Changes to a minibinder against a bacterial restriction endonuclease

A tryptophan on one of the target's helices was the landmark of this site, sharing that helix with a tyrosine, two lysines and several small side chains. The target was a restriction endonuclease from the Terrabacteria group, and the binder was a helical miniprotein of 66 residues. Nothing here was measured: every structure and outcome was computed.

Target sequence: MRVGEAVETSTAAGDSSEQRRVEMLMLTLLQQKLGITLAPRRLHSPDGAFIDVDGVATNNSVLVECWAHQGTAKVAQKYKLVNDAAKLQWAATWLSPRPAGLFLCVSDEAAVKHLRGTSWQGAAIRQMGVCLEVVQLQDDDVLALVEAQRRQFR

Starting binder: SFAAENRAFALELFQNKELDKYYDKVDIEDDEVLEKAWGSFLGLTAKELKEKFKKLVEWVIELKNQ

A model of the two together, with the target as the first chain:
């Protein structure tokens, strides 16, 4: 029953373009808040592996993973947050000098509220030494992100 | 080994572009169904997926403390 040429809209690059735009804006807001320059960067481990990190300070002193999301996290997204935190701390274990700060940067407190209490995910992220940063988007960007999230809904 | 297995799993998670497709989906019908579909992408049951993530966290914390 497969329609060979049919493509799910969730697989189209355009469906996530607002999320990518807003994540770039969030990185800009965070660099202004911290007084540093942050840029996307591929980091190479000593044994030849690599990871892509959303925001890296010029001397690797700060590592950031961004998640543009309004509203509460769903099950898969809760695993995403643990994954991103582990990714940052793993990189920190082989970067020299060791990064001074590891951040998950989100656009809404609601998206990380499950991490503020006693959940296993919250405890894990704190024990991995990863801080949560919430940046406030302007109303128009919030609306655009919410609209994009609704269109990704499936 | 524990370390080798966790490193392999970590890299699969950190580098897997197909996994990124699933993070943005919203499951309003059944979180268990979504978790099973996500786990099956990695060749794991939902229970195995959760256990592997907890072991990954333990491994990273061990590395942090070394």
């Amino acid at each position: 029953m497969r329609v060979g040429e049919a493509v799910e809209t969730s697989t189209a690059a355009g469906d996530s373009s607002e999320q990518r735009r807003v994540e770039m804006l969030m990185l800009t807001l965070l660099q202004q808040k911290l007084g540093i320059t942050l840029a996307p960067r591929r980091l190479h481990s000593p044994d030849g592996a690599f990871i892509d990190v959303d925001g890296v300070a010029t001397n690797n002193s700060v590592l950031v993973e961004c998640w543009a999301h309004q509203g509460t996290a769903k099950v898969a997204q809760k695993y995403k947050l643990v994954n991103d935190a582990a990714k940052l701390q793993w990189a920190a274990t082989w970067l020299s000098p060791r990064p001074a700060g590891l951040f998950l940067c989100v656009s809404d407190e609601a998206a990380v509220k499950h991490l503020r209490g006693t959940s296993w995910q919250g405890a894990a992220i704190r024990q991995m030494g990863v801080c949560l940063e919430v940046v406030q988007l302007q109303d128009d960007d919030v609306l655009a992100l919410v609209e994009a999230q609704r269109r990704q809904f499936r | 080994s524990f370390a080798a297995e966790n490193r392999a799993f970590a890299l699969e998670l950190f580098q897997n572009k197909e996994l990124d497709k699933y993070y943005d989906k919203v499951d309003i019908e059944d979180d268990e169904v979504l978790e099973k579909a996500w786990g099956s992408f990695l060749g794991l049951t939902a229970k195995e997926l959760k256990e592997k993530f907890k072991k990954l966290v333990e491994w990273v914390i061990e590395l942090k403390n070394q």

At the start, binder helix 1 laid Leu11 and Phe14 against that tryptophan, target Trp90. Helices 2 and 3 gathered around target Val75, Ala76 and Tyr79, while helix 4 ran from target Tyr79 toward Met128. Each mutant was made from, and compared with, the best design so far, called the parent.

Mutant 1. Tyr23→His with Asp31→Tyr was predicted to bind far worse. Tyr23 had rested against target Ala76, Tyr79 and Lys80 and made a backbone hydrogen bond to Gln77, whereas histidine kept only Lys80. Position 31 touched target Val75 either way. The smaller ring at 23 seemed the likelier cause, but the changes were not separated.

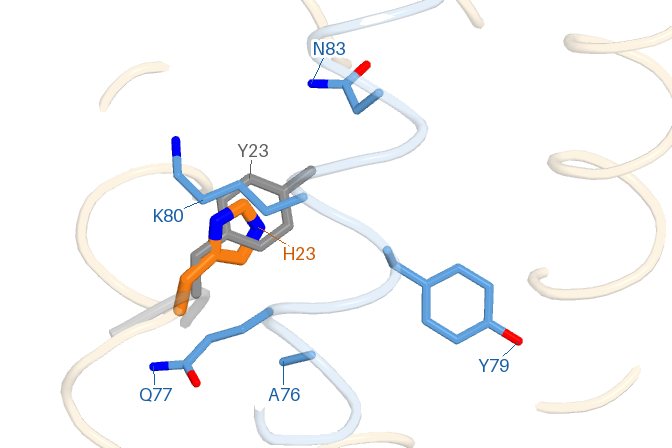
Tyr23→His near target Ala76, Tyr79 and Lys80, with the old side chain gray, the new one orange and target residues blue. Dashes in these pictures mark polar contacts in a single prediction; a bond that most other predictions lack is treated as absent in the text.

Mutant 2. Asp24→Arg was predicted to stabilize the complex and became the parent. Aspartate had hydrogen-bonded to target Gln19; arginine instead formed a salt bridge with target Glu23. That pairing apparently outweighed the nearby positive charge of target Arg20. Binder Lys64 also gained a backbone hydrogen bond to target Arg98.

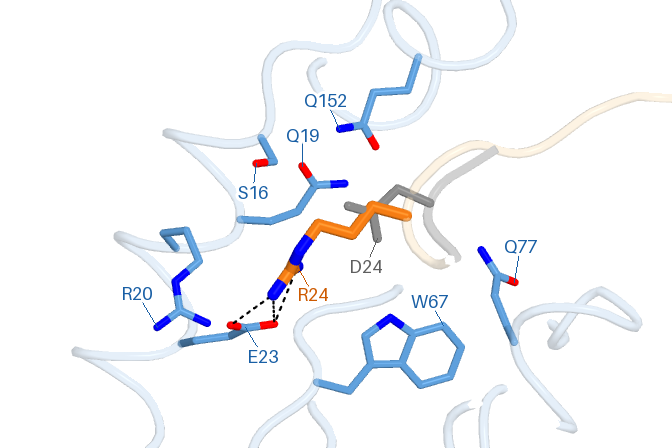
Asp24→Arg with target Gln19, Arg20 and Glu23.

Mutant 3. Leu34→Asp was superior by the score and was carried forward. Leucine had only grazed target Lys74 and Val75, but aspartate sat against Val75 and hydrogen-bonded to its backbone. Backbone NH groups at the start of a helix often lack partners, which probably made this spot suit a carboxylate. Binder Tyr22 and Val26 gained contact with target Ala76, although Tyr23 lost a hydrogen bond to target Asn83.

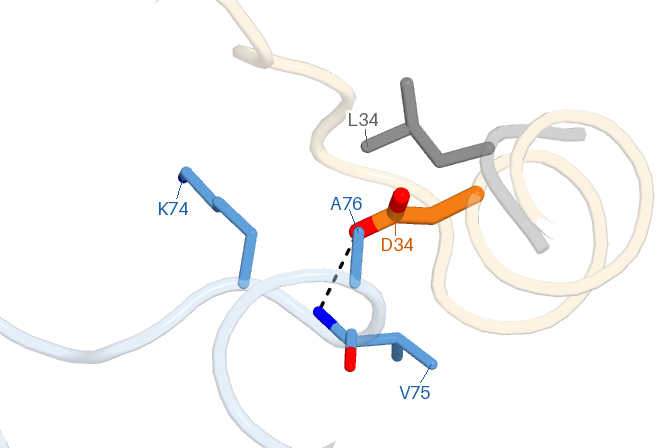
Leu34→Asp beside target Lys74, Val75 and Ala76.

Mutant 4. Val60→Tyr was predicted to destabilize the complex severely. Valine had fitted among target Ala86, Gln89 and Met128. Tyrosine reached target Trp90 but left Met128, and binder Leu56, Val57 and Trp59 lost their contacts with target Ala86, Ala124 and Trp90, respectively. The ring was probably too bulky to let helix 4 lie close.

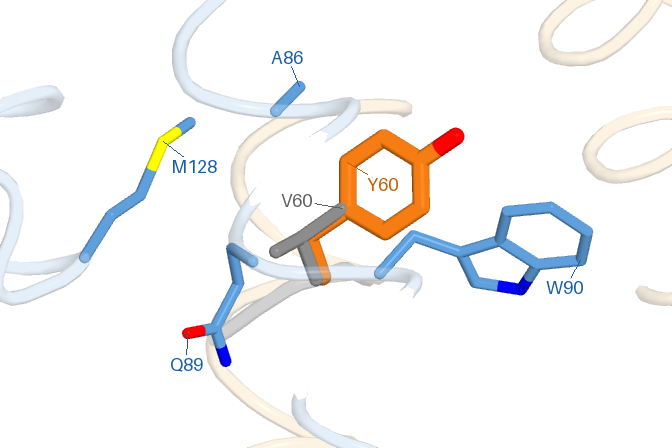
Val60→Tyr among target Ala86, Gln89, Trp90 and Met128.

Mutant 5. With Ile28→Lys, predicted binding was worse. This loop isoleucine had scarcely reached target Lys74. Lysine found target Phe153, but binder Val26 lost contact with target Gln77, suggesting that the new contact came at the price of a shifted loop.

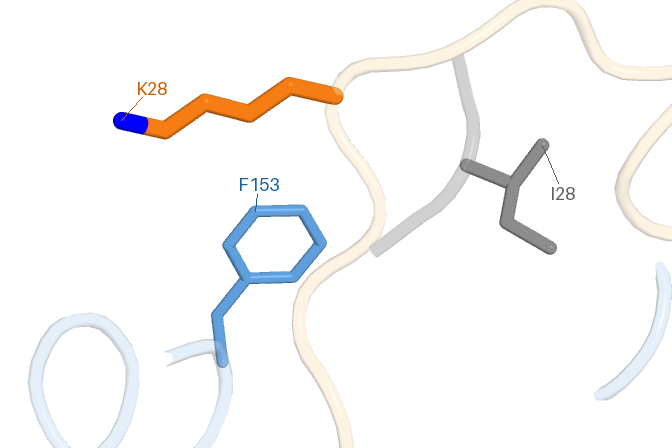
Ile28→Lys near target Phe153, with the old binder laid onto the new pose.

Mutant 6. Tyr23→Arg with Phe53→Leu was far inferior by the score. Arginine formed a salt bridge with target Asp84 but gave up Ala76 and the backbone hydrogen bond to Gln77. Leu53 kept target Tyr79 and Val82 while exchanging Asn83 for Trp120. The new charge pair evidently could not make up for removing two aromatic rings, whose separate costs remained unknown.

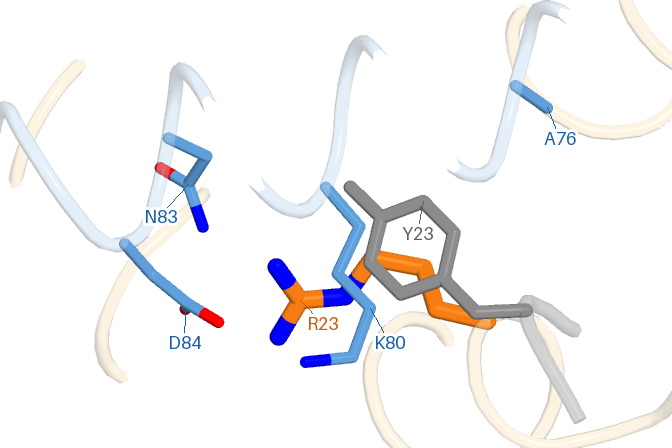
Tyr23→Arg with target Ala76, Lys80, Asn83 and Asp84.

Mutant 7. Val26→Met plus Glu29→Gln was predicted to bind worse. Valine had nestled against target Lys74, Ala76 and Gln77, whereas methionine made only glancing contacts. Position 29 stayed at the fringe of target Lys74. A compact side chain may have fitted better at 26, though the lost charge at 29 could also have mattered.

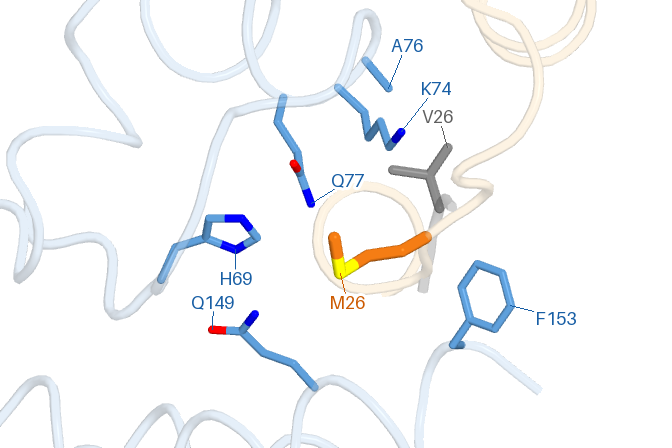
Val26→Met near target Lys74, Ala76, Gln77 and Phe153.

Mutant 8. Together, Glu12→Arg and Asp34→Ser were predicted to destabilize the complex. Neither residue at 12 held a steady contact with the target. Serine lost aspartate's hydrogen bond to the backbone of target Val75, consistent with a useful role for the carboxylate, although the charge reversal at 12 could not be excluded.

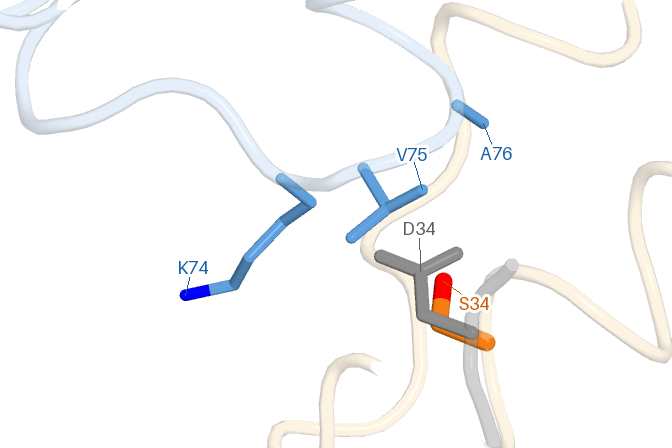
Asp34→Ser beside target Lys74, Val75 and Ala76.

Mutant 9. Leu49→Ile was about level by the score, and the parent stayed. Both isomers leaned on target Tyr79. Binder Tyr23 gained a hydrogen bond to target Asn83, while losses included that of binder Glu35 to target Tyr79, so the shifts may have cancelled.

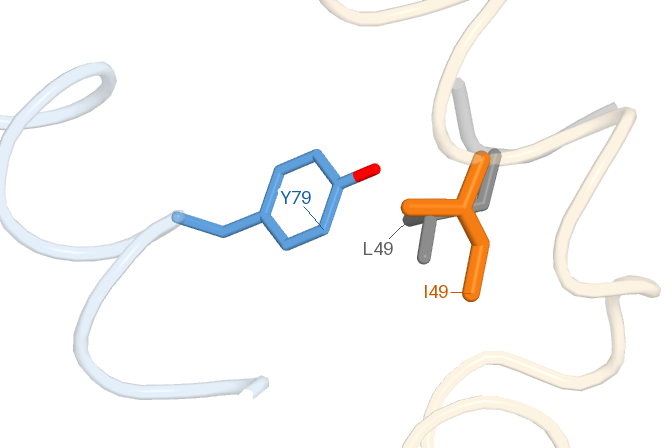
Leu49→Ile next to target Tyr79.

Mutant 10. Tyr22→Gly was predicted to bind much worse. Contact with target Ala76 gave way to a backbone hydrogen bond to target Gln77. Meanwhile, binder Tyr23 lost its own bond to that glutamine, and Arg24 lost its salt bridge with target Glu23. Flexible glycine plausibly loosened helix 2 and displaced its neighbours.

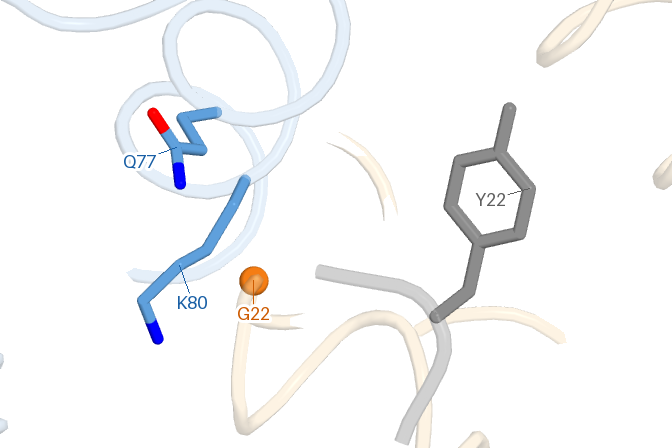
Tyr22→Gly near target Gln77 and Lys80, with the old binder laid onto the new pose.

Mutant 11. Tyr23→Phe combined with Lys50→Ile was predicted to destabilize the complex greatly. Phenylalanine only skimmed target Ala76, Gln77 and Lys80, which tyrosine had engaged, and position 50 moved from target Trp120 to Tyr79. Binder Arg24 also approached the like charge of target Lys80. The hydroxyl may have helped seat the ring, but either change could have been responsible.

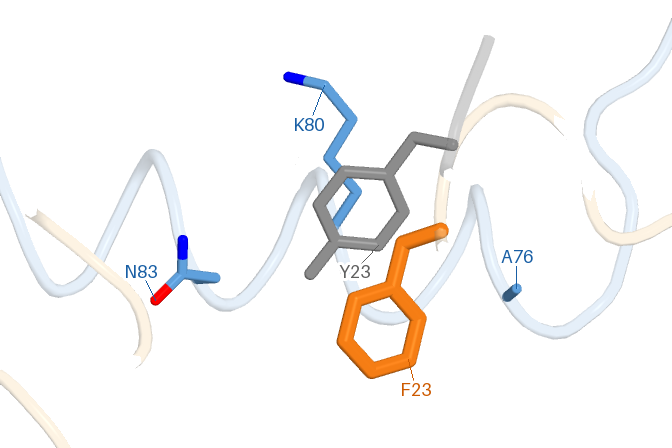
Tyr23→Phe with target Ala76, Lys80 and Asn83.

Mutant 12. Leu49→Phe proved far inferior by the score. Phenylalanine still met target Tyr79, but binder Leu13 lost target Asn83, and binder Val26 lost target Ala76 and Gln77. Since isoleucine had been tolerated, the ring's extra volume probably shifted the binder on the site.

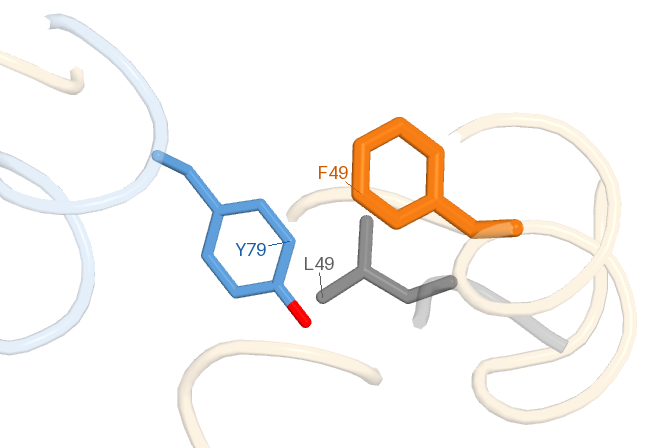
Leu49→Phe next to target Tyr79.

Mutant 13. For Phe14→Leu with Arg24→Leu, predicted binding was far worse. Leu14 retained target Ala86, Lys87 and Trp90 but no longer reached Ile51 or Asn83. Leu24 could not form the salt bridge with target Glu23. Both the reduced packing and the missing charge pair plausibly contributed.

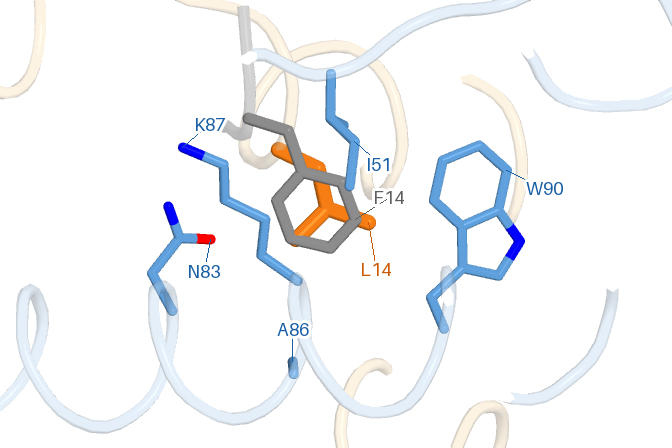
Phe14→Leu among target Ile51, Asn83, Ala86, Lys87 and Trp90.

Mutant 14. The pair Leu13→Val and Glu35→Ala was inferior by the score. Valine stayed against target Asn83 and added a backbone hydrogen bond to it. Alanine lost glutamate's packing against target Val75 and Tyr79 and its hydrogen bond to Tyr79. That truncation looked the more costly, though it was not tested alone.

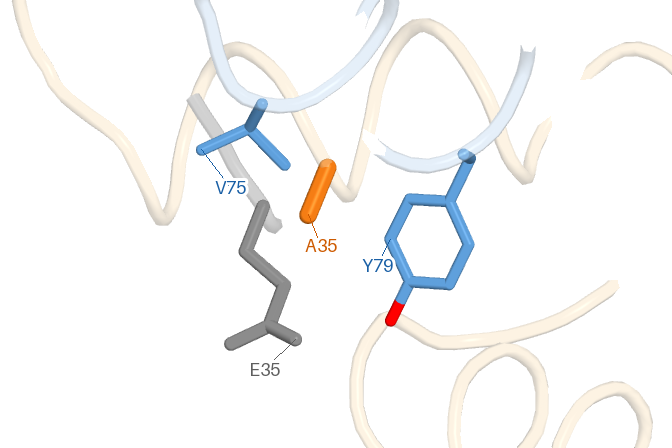
Glu35→Ala beside target Val75 and Tyr79.

Mutant 15. Tyr23→Leu was predicted to bind worse. Leucine preserved the contacts with target Ala76 and Lys80 and the backbone hydrogen bond to Gln77, so its own contacts did not explain the result. Binder Tyr22 and Val26 both lost target Ala76, hinting that tyrosine at 23 helped position its neighbours.

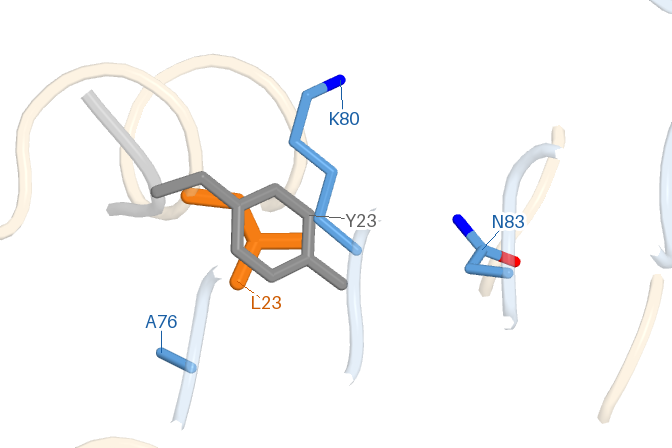
Tyr23→Leu with target Ala76, Lys80 and Asn83.

Mutant 16. Gln15→Val left predicted binding essentially unchanged and was not kept. Glutamine's hydrogen bond to the backbone of target Phe50 disappeared, and valine merely brushed target Phe50 and Ile51. The bond was apparently worth little, perhaps because water could replace it.

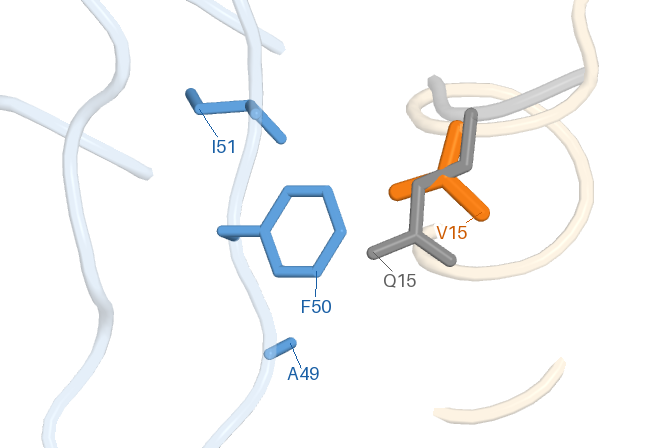
Gln15→Val near target Ala49, Phe50 and Ile51.

Mutant 17. Ile28→Ser was predicted to destabilize the complex. Neither residue made much direct contact, but binder Tyr22 and Val26 slipped off target Ala76. Taken with the lysine result, this suggested that isoleucine helped shape the binder's loop.

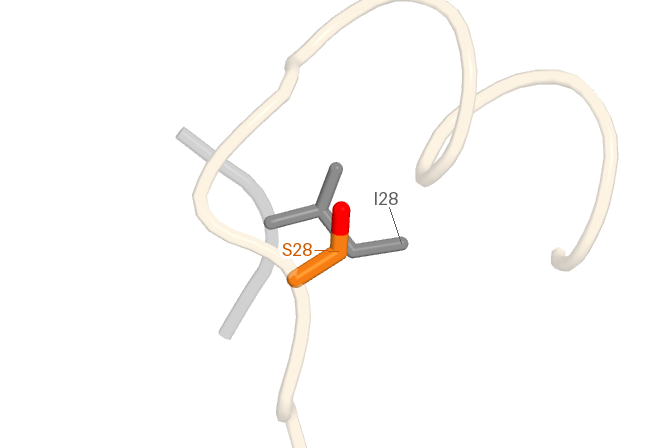
Ile28→Ser, with no target residue close enough to be drawn.

Mutant 18. Phe14→Tyr came out inferior by the score. Tyrosine added hydrogen bonds to the backbone of target Asn83 and Lys87 but lost contact with Ala86. Binder Phe53 and Leu63 also lost target Val82 and Thr93, respectively. Making room for the hydroxyl probably cost more than its bonds returned.

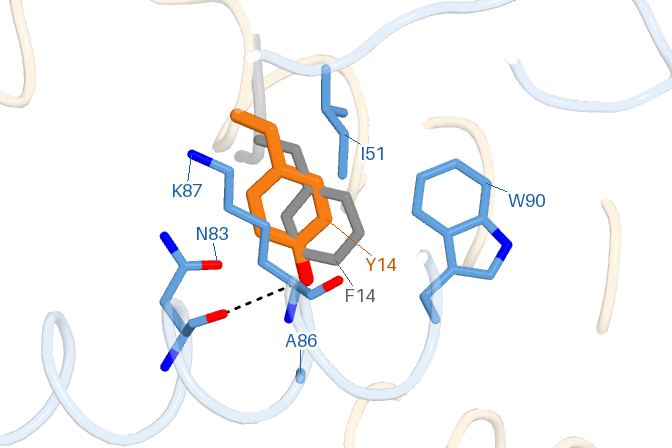
Phe14→Tyr among target Ile51, Asn83, Ala86, Lys87 and Trp90.

Mutant 19. Trp38→Leu with Ile61→Val was predicted to bind better and became the parent. Both smaller residues kept their partners: target Ala76 and Tyr79 for Leu38, and target Gln127 and Met128 for Val61. Binder Tyr23 gained contact with target Tyr79 and a hydrogen bond to Asn83, giving up its backbone bond to Gln77, while binder Asp34 added a bond to the backbone of target Ala76. Less bulk may have allowed closer seating, but neither change could be credited alone.

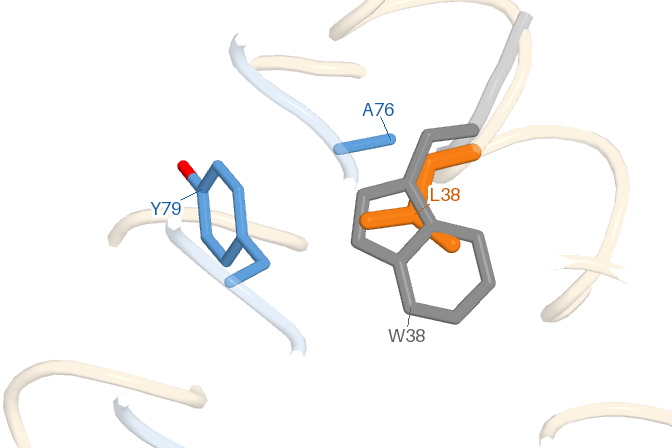
Trp38→Leu beside target Ala76 and Tyr79.

Mutant 19 was the best design overall. It carried Asp24→Arg, Leu34→Asp, Trp38→Leu and Ile61→Val, and it was predicted to bind far better than the start, with a confidently modelled interface.

Final binder: SFAAENRAFALELFQNKELDKYYRKVDIEDDEVDEKALGSFLGLTAKELKEKFKKLVEWVVELKNQ

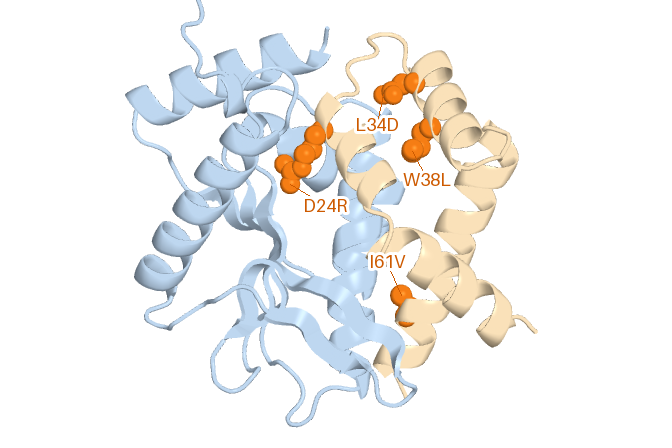
The whole final complex, with the target pale blue, the binder pale orange and side chains that differ from the start as orange spheres.

The predictions favored a binder that fitted closely along the target helix bearing Tyr79 and Trp90. Binder Phe14 covered target Ile51, Ala86, Lys87 and Trp90, while binder Tyr23 and Phe53 met target Tyr79 and Asn83; every mutant that replaced one of these rings fared worse. Around them, the preferred design used modest aliphatic side chains: leucine at 38, leucine or isoleucine at 49, and valine at 26, 60 and 61. Its polar anchors were Arg24 opposite target Glu23, Asp34 at the backbone of target Val75 and Ala76, and Glu35 at target Tyr79. The evidence for binder positions 26, 35, 38, 53 and 61 came only from paired changes.

The predictions argued against large rings at binder positions 49 and 60, an added hydroxyl at 14, glycine at 22, and polar replacements for Ile28. New hydrogen bonds and salt bridges tended to be favored when the surrounding packing survived, and disfavored when it was given up to make them.